The target was a ribosomal-protein-L7p-serine acetyltransferase from Moritella.

Target sequence: MKLNVTENIELLSLEEGDALTILNLVESSRPQLEMYLYWVDGVRDEVSAHKYIVERLHSGLLGSRWFKIKFNTQVCGVFGIKSISTESGVAEVGYWLSHAVHGNGIIVNIIAQLSSFLLERTDAKIMEFRCLENNISSIRVAKKSGAELVGSIPNYMNAGNENQDLHIYQLQLQA

Starting nanobody, numbered sequentially like the target: QVQLQESGGGLVQAGGSLRLSCAASGNSFSRDLMGWYRQAPGKEREFVAAILGTGSTEYADSVKGRFTISRDNAKNTVYLQMNSLKPEDTAVYYCASLSTKYWGQGTQVTVSS

Folding the sequences together gives this model.
Amino acid sequence: MKLNVTENIELLSLEEGDALTILNLVESSRPQLEMYLYWVDGVRDEVSAHKYIVERLHSGLLGSRWFKIKFNTQVCGVFGIKSISTESGVAEVGYWLSHAVHGNGIIVNIIAQLSSFLLERTDAKIMEFRCLENNISSIRVAKKSGAELVGSIPNYMNAGNENQDLHIYQLQLQA
Amino acid sequence: QVQLQESGGGLVQAGGSLRLSCAASGNSFSRDLMGWYRQAPGKEREFVAAILGTGSTEYADSVKGRFTISRDNAKNTVYLQMNSLKPEDTAVYYCASLSTKYWGQGTQVTVSS
């Protein structure tokens, strides 16, 4: 499946055949990704990169859907709908980008286009982002996308010798 | 204001199970973000589990696979099912409404070796 976001940004279904591409992206941005993403340390070769993909594609979670992000024809990251709750209408999402493409508004544009997709194709009413409090760039993306802070989990994890809260942001999807 | 009352603590042998309950009452019930924390003697309060508005859950690594958080919205009650208990799980367990930052009084869990 393919979603055109802008003339320069596309989402394509993540596939098991993407393992080497994922590995190369992770290796090129490892220091930046490891600061905030628990799974990065486990992606060290093509086999473990394949496992990363399989665990997400076959999570068993309702509404789960995973995309590779293309910017100017180059795969540069992953965007995923982790799950959609039919009871609350909340779609939890997650993403990461190669450090090389930061500052181009990629994720904000994806969120805007995916909001229309979720409203048209699913029962989702809310998009939800979970951001560690020290992940300033992810918090900035959530805010620029119009999401509001709805709560936090204090002392969620210890990172860099400091306890970090996990912030929960929600964006009301517009009809 | 939310009022929280924990129950279900007690003494159990290592490898055993307990289920904690947290009844929420009061005016503005915070139904979206509920959690369990614990505090062992001489240690800081630490995160155990949370249940989000999606129904999805978050767990501390030390309890993942052994503990399960759930909720019954009809009863305004949050549960923590604790299996395969270890002596290091000994602590006072607190229920929390994370949106209002209100905490219960806690229930003691003691796991003997």

All structures and outcomes here came from computation, and none was measured in an experiment.

Given L52I, the model expected weaker binding than for the starting design. The binder's Leu52, in CDR2, had rested against the target's Ile168, but with isoleucine there the complex could not be modelled reliably. The two side chains are equally large and greasy, so the earlier branch point of isoleucine may have mattered. The starting design remained the current lead.

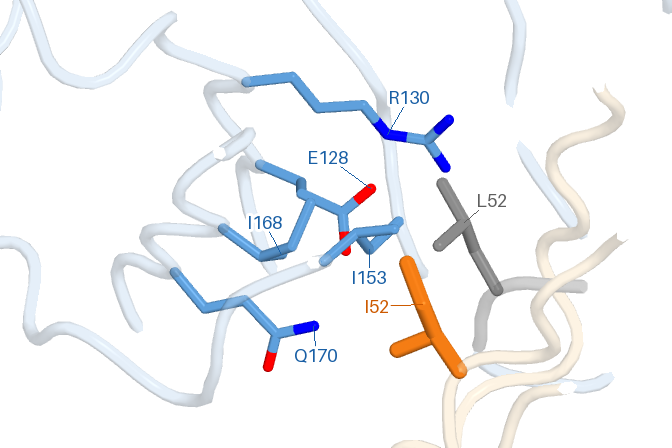
L52I near target Glu128, Arg130, Ile153 and Ile168, with the old side chain gray, the new one orange and target residues blue. Throughout, dashed lines are the polar contacts of just the one model drawn; the text counts only contacts that most of the models share.

L33K on the target was a probable impairment, and a large one. Leu33, in the binder's CDR1, had lain against the target's Gly151, and the mutant found no dependable placement. Glycine leaves a flat patch that a nonpolar side chain can cover, whereas lysine probably brought in a charge that was costly to bury.

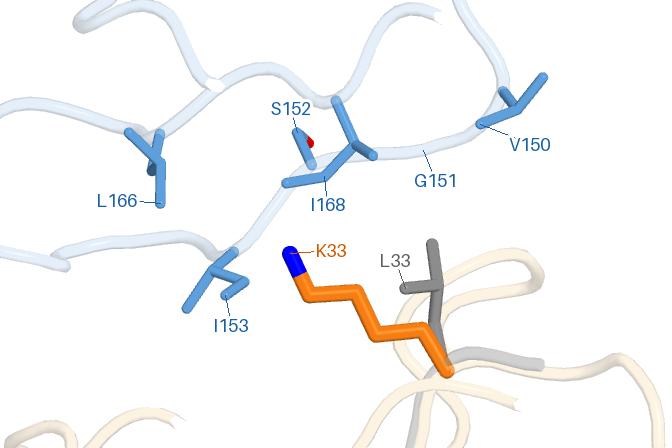
L33K, laid onto the earlier design's pose, near target Val150, Gly151, Ile153 and Ile168.

With A50V+T54S+S56F, predicted binding went down sharply. In the binder's CDR2, Ala50 had touched the target's Ile153, Thr54 had grazed Ser88 and Val90, and Ser56 had hydrogen-bonded to Arg130. The mutant's position on the target was uncertain. Phenylalanine could not replace the serine's hydroxyl and valine may have crowded Ile153, but the edits were not separated.

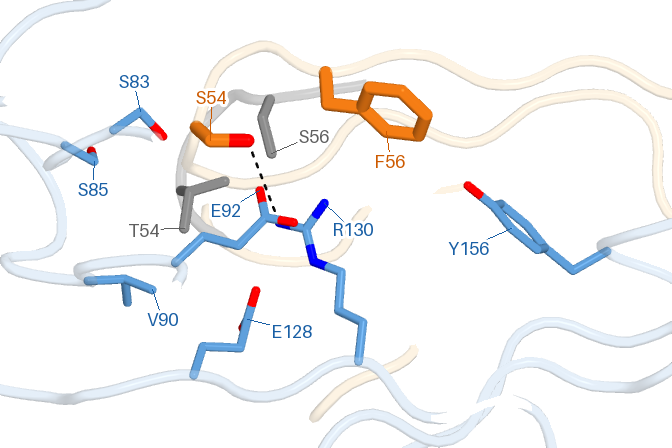
T54S and S56F near target Ser85, Val90, Glu128 and Arg130.

E58R rendered the binder far less potent in the prediction. Its CDR2 residue Glu58 had formed a salt bridge with the target's Arg130, hydrogen-bonded to Tyr156, and leaned on both of these and Ile153. No trustworthy complex emerged with arginine. Reversing the charge presumably turned the attraction to Arg130 into repulsion.

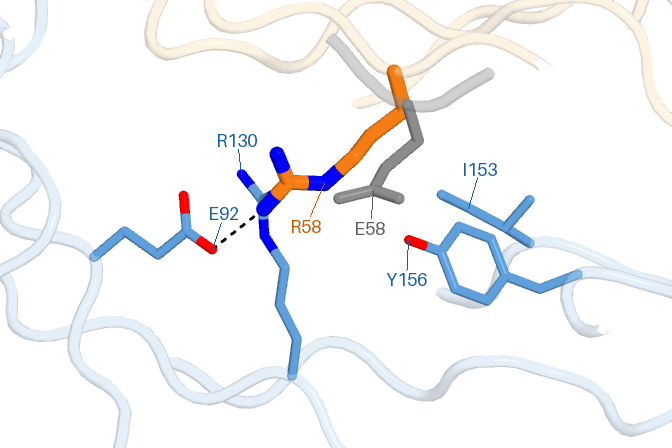
E58R near target Glu92, Arg130, Ile153 and Tyr156.

Given L33F+S56N+K101R, the model expected improved binding, and this mutant became the current lead. The binder's Phe33 covered the target's Val150 as well as Gly151, as might suit a broad ring on a flat strand. In CDR3, Lys101 had made no lasting contact, whereas Arg101 lay against the target's Pro154 and formed a salt bridge with Asp165. Asn56 lost the serine's hydrogen bond and only brushed Ser85, Val90, Glu128 and Arg130. The new contacts at 33 and 101 were plausible sources of the gain, though neither edit was tested alone.

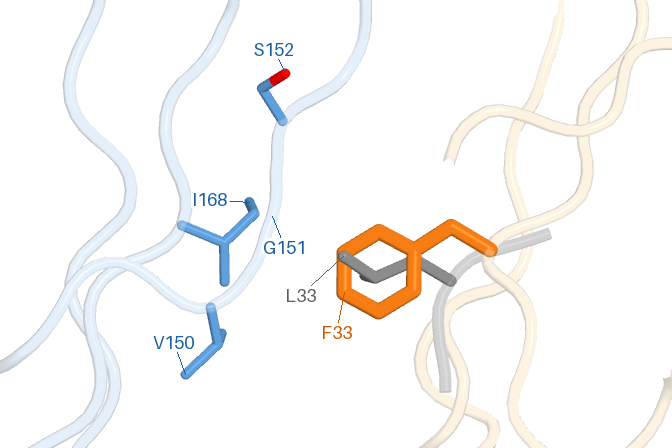
L33F near target Val150, Gly151, Ser152 and Ile168.

L52I, made on this new background, was a probable impairment. The binder's Leu52 now sat against the target's Ile153, and isoleucine reached both Ile153 and Ile168, while the binder's Thr54 lost contact with Val90. Touching more residues was therefore no guarantee of a better fit, perhaps because the loop shifted to accommodate the new shape.

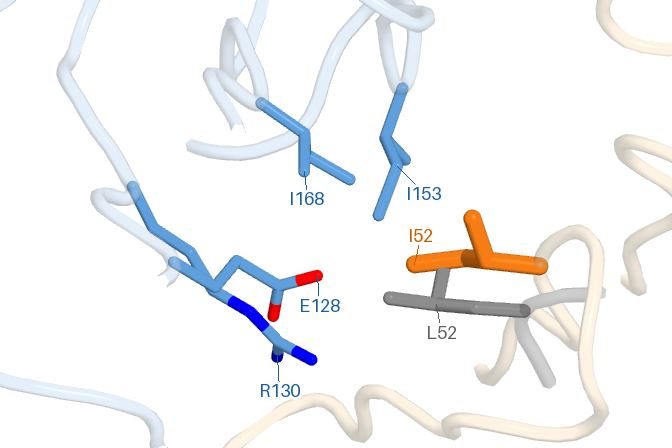
L52I near target Glu128, Arg130, Ile153 and Ile168.

With L52R, computed binding fell steeply. Leucine's contact with the target's Ile153 gave way to a complex that could not be placed with any certainty. A long, positive side chain was probably a poor match for a nonpolar patch bordered by the target's own Arg130.

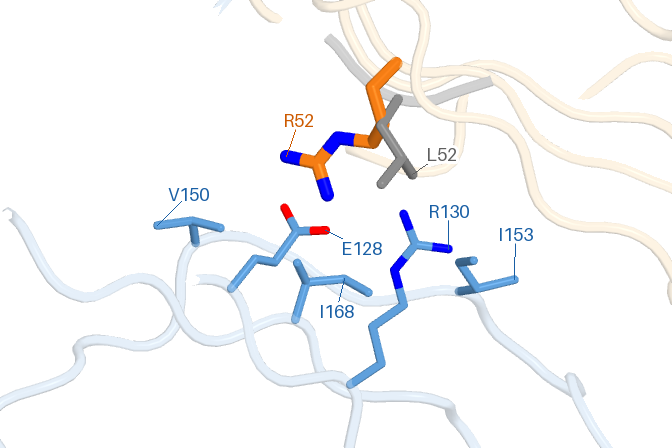
L52R, laid onto the earlier design's pose, near target Glu128, Arg130, Ile153 and Ile168.

E58D made the binder much less potent in the model. Despite lying near the target's like-charged Glu92, Glu58 had held its salt bridge to Arg130 and hydrogen bond to Tyr156, while touching Ile153, Tyr156 and Leu166. The aspartate mutant had no reliable binding geometry. Aspartate keeps the charge but is one methylene shorter, which suggested that length mattered too.

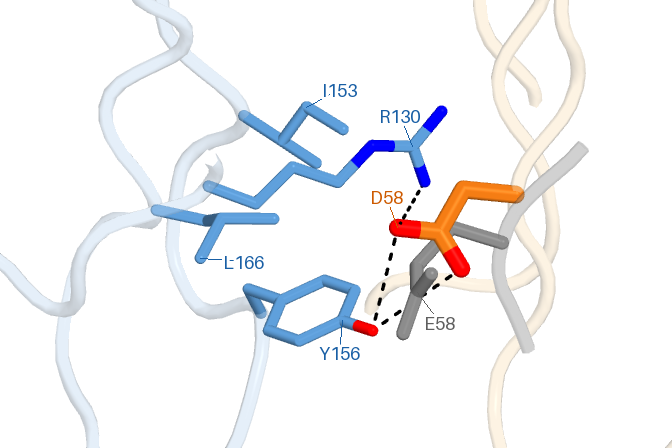
E58D near target Arg130, Ile153, Tyr156 and Leu166.

Given T57W, the model expected greatly improved binding, and the edit joined the current lead. This CDR2 position hydrogen-bonded to the target's Arg130 through its backbone both before and after, and the indole added no contact of its own. The differences lay with its neighbours: the binder's Gly55 gained a backbone hydrogen bond to Ser85, and Asn56 gained hydrogen bonds to Glu128 and Arg130. Meanwhile Thr54 left the target's Val90 and Glu58 left Leu166. Tryptophan may have settled the loop into a better shape, although the contacts did not show how.

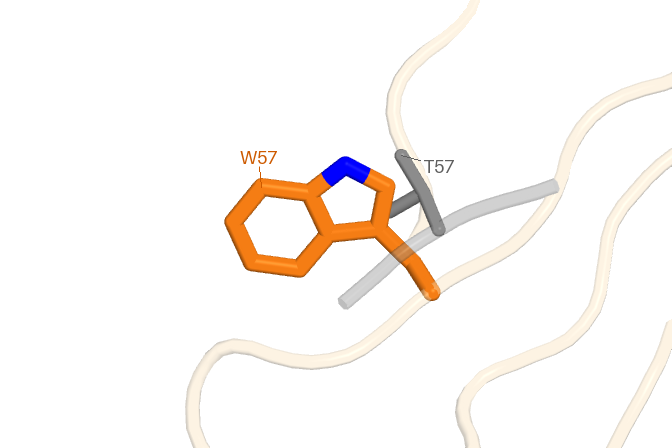
T57W, with no target residue close enough to be drawn.

L52W+T54Q+E58D was a probable impairment of large size. The binder's Trp52 kept the target's Ile153 and Ile168 and also pressed on Arg130. Position 54 traded contact with Glu87 for contact and a backbone hydrogen bond with Ser88. Asp58 retained the bonds to Arg130 and Tyr156 but no longer touched Ile153.

Elsewhere, the binder's Phe33 exchanged Val150 for Ile153, Asn56 exchanged Glu128 for Ser88, Gly55 lost its bond to Ser85, and Arg101 gained one to Ser152. The interface had rearranged without benefit, and no single edit could be blamed.

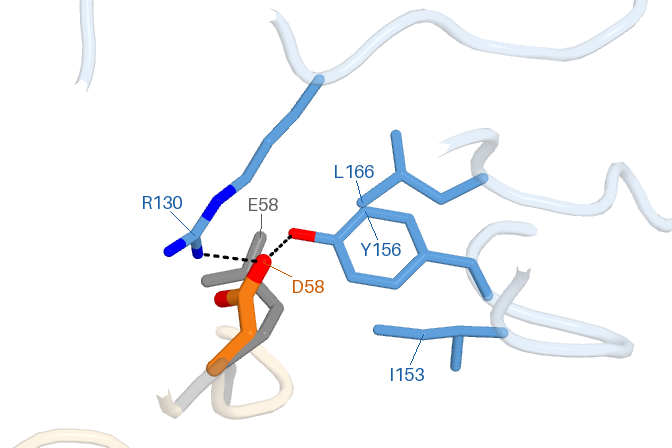
E58D near target Arg130, Ile153, Tyr156 and Leu166.

With L52I on the Trp57 background, predicted binding stayed about where it was, and leucine was kept. Either side chain nestled against the target's Ile153 and Ile168. This swap had been unfavorable in earlier designs, so its cost seemed to depend on the surrounding loop.

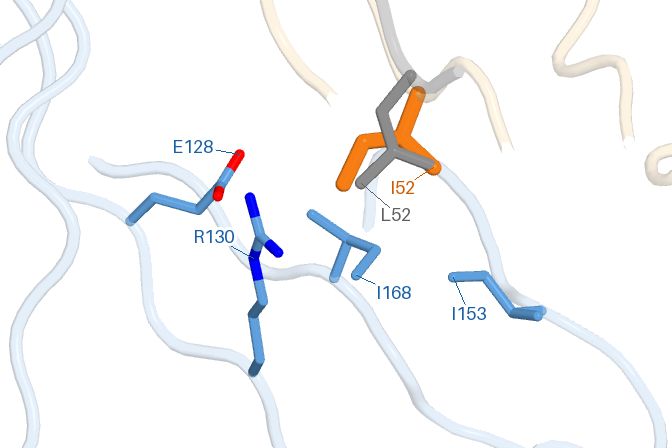
L52I near target Glu128, Arg130, Ile153 and Ile168.

A50P+T54I+Y59F left the binder far less potent by prediction. Within CDR2, Ala50 had met the target's Ile153, Thr54 had met Glu87, and Tyr59 had only skimmed Tyr156. The mutant could not be positioned convincingly. Proline may have distorted the binder's strand, and isoleucine put a nonpolar group beside an acidic residue, but their separate effects remained unknown.

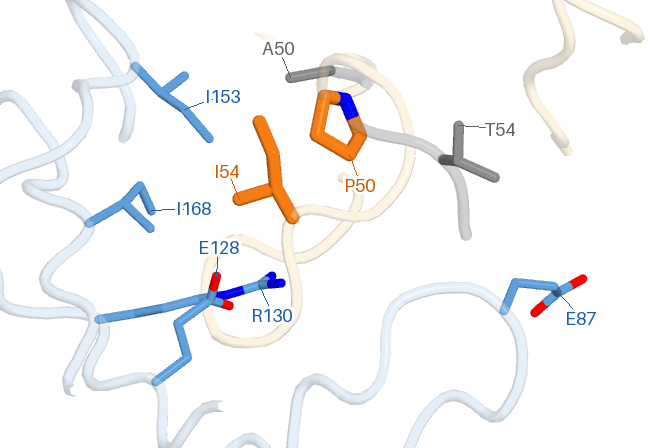
T54I and A50P, laid onto the earlier design's pose, near target Glu87, Arg130 and Ile153.

Given N56W, the model expected greatly diminished binding. The binder's Asn56 had hydrogen-bonded to the target's Glu128 and Arg130, a job suited to an amide that both donates and accepts. Tryptophan gave no credible complex. Together with the earlier mutant containing Phe56, this suggested that the site had little tolerance for bulky rings.

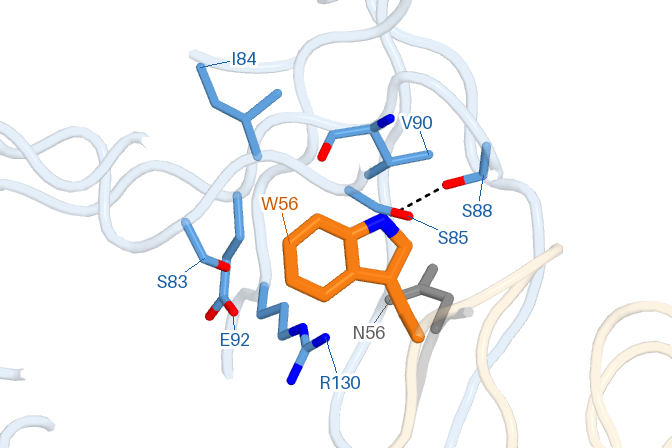
N56W near target Ser85, Val90, Glu92 and Arg130.

S99N on the target was a probable improvement and was carried into the current lead. Ser99, in the binder's CDR3, had made no consistent contact. Asparagine lay against the target's Gly151 and hydrogen-bonded to the backbone of Ser152. Its extra length apparently brought a polar group within reach of that strand's exposed main chain.

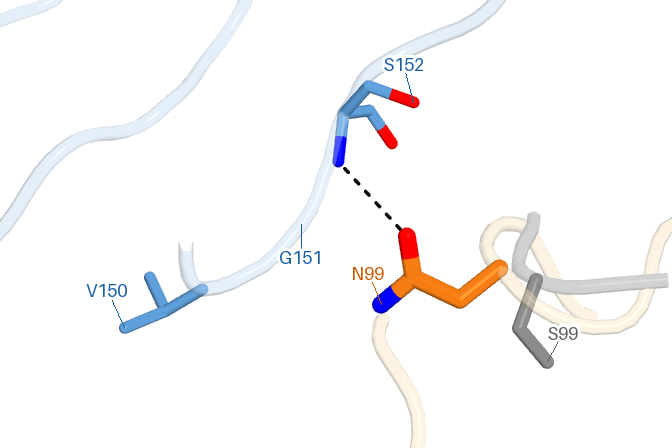
S99N near target Val150, Gly151 and Ser152.

With L52W alone, modelled binding dropped a long way. Tryptophan kept leucine's contacts with the target's Ile153 and Ile168, spread onto Glu128 and Arg130, and hydrogen-bonded to Glu128. However, the binder's Asn56 lost its hydrogen bonds to Glu128 and Arg130. The large ring seemed to gain its contacts at a neighbour's expense.

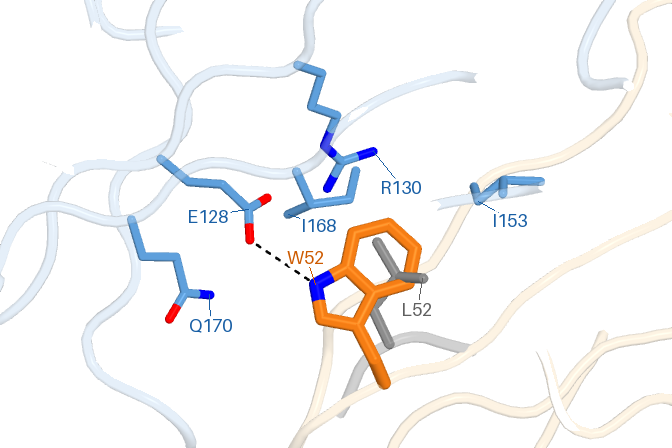
L52W near target Glu128, Arg130, Ile153 and Ile168.

L52Y rendered the binder much less potent in the calculation. Tyrosine hydrogen-bonded to the target's Glu128 and Arg130 and touched Glu128 and Ile168, but gave up Ile153. The binder's Asn56 again lost its usual partners, bonding to Ser88 instead. As with tryptophan, an aromatic side chain appeared to intrude on a polar site that asparagine served better.

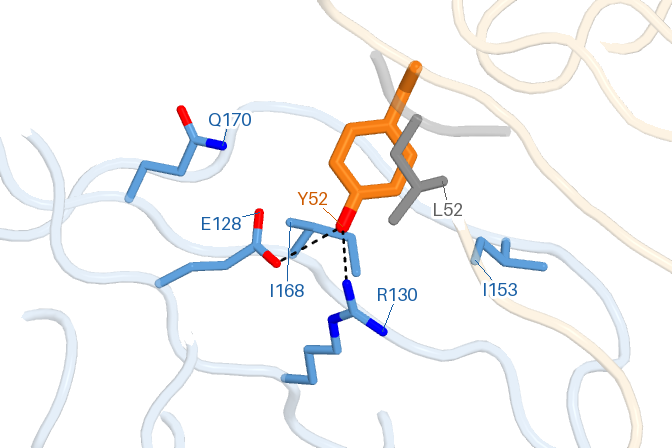
L52Y near target Glu128, Arg130, Ile153 and Ile168.

The best design overall carried L33F+S56N+T57W+S99N+K101R. It was predicted to bind far better than the starting nanobody, and its interface was modelled with confidence.

Final sequence: QVQLQESGGGLVQAGGSLRLSCAASGNSFSRDFMGWYRQAPGKEREFVAAILGTGNWEYADSVKGRFTISRDNAKNTVYLQMNSLKPEDTAVYYCASLNTRYWGQGTQVTVSS

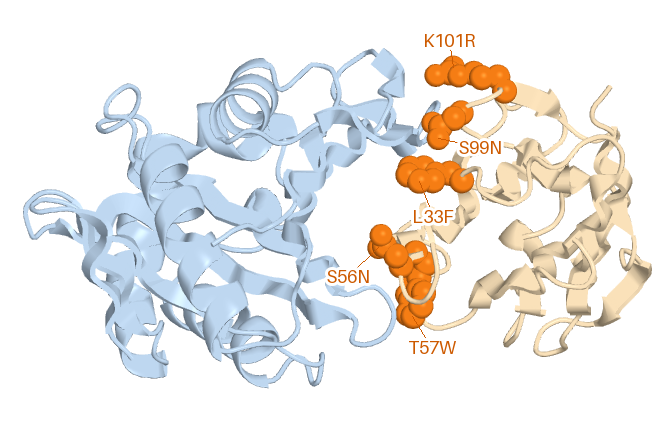
The whole final complex, with the target pale blue, the binder pale orange and the side chains that differ from the start as orange spheres.

Taken together, the predictions favored nonpolar cover over the target's stretch from Val150 to Tyr156 and the adjacent Ile168. The binder's Phe33 lay over Val150, Gly151 and Ile168, while Phe47, Ala50, Leu52 and Leu98 gathered around Ile153. Framework Tyr37 hydrogen-bonded to the backbone of Pro154. Of these positions, 52 was explored most, and it called for a medium-sized aliphatic side chain, with isoleucine at best matching leucine.

The predictions also favored well-matched polar partners around that patch. The binder's position 58 needed both the charge and the length of glutamate, which engaged the target's Arg130, Tyr156 and Ile153. A compact amide at 56 linked Glu128 and Arg130, and tryptophan at 57 seemed to help indirectly. In CDR3, asparagine at 99 reached the backbone of Ser152, and arginine at 101 paired with Asp165, although the edits at 33, 56 and 101 showed their benefit only as a group.

The changes to avoid, by these predictions, were a positive charge at binder positions 33, 52 or 58, a shortened acid at 58, and large aromatic rings at 52 or 56. New contacts were a poor bargain when they displaced the hydrogen bonds from Asn56 to the target's Glu128 and Arg130.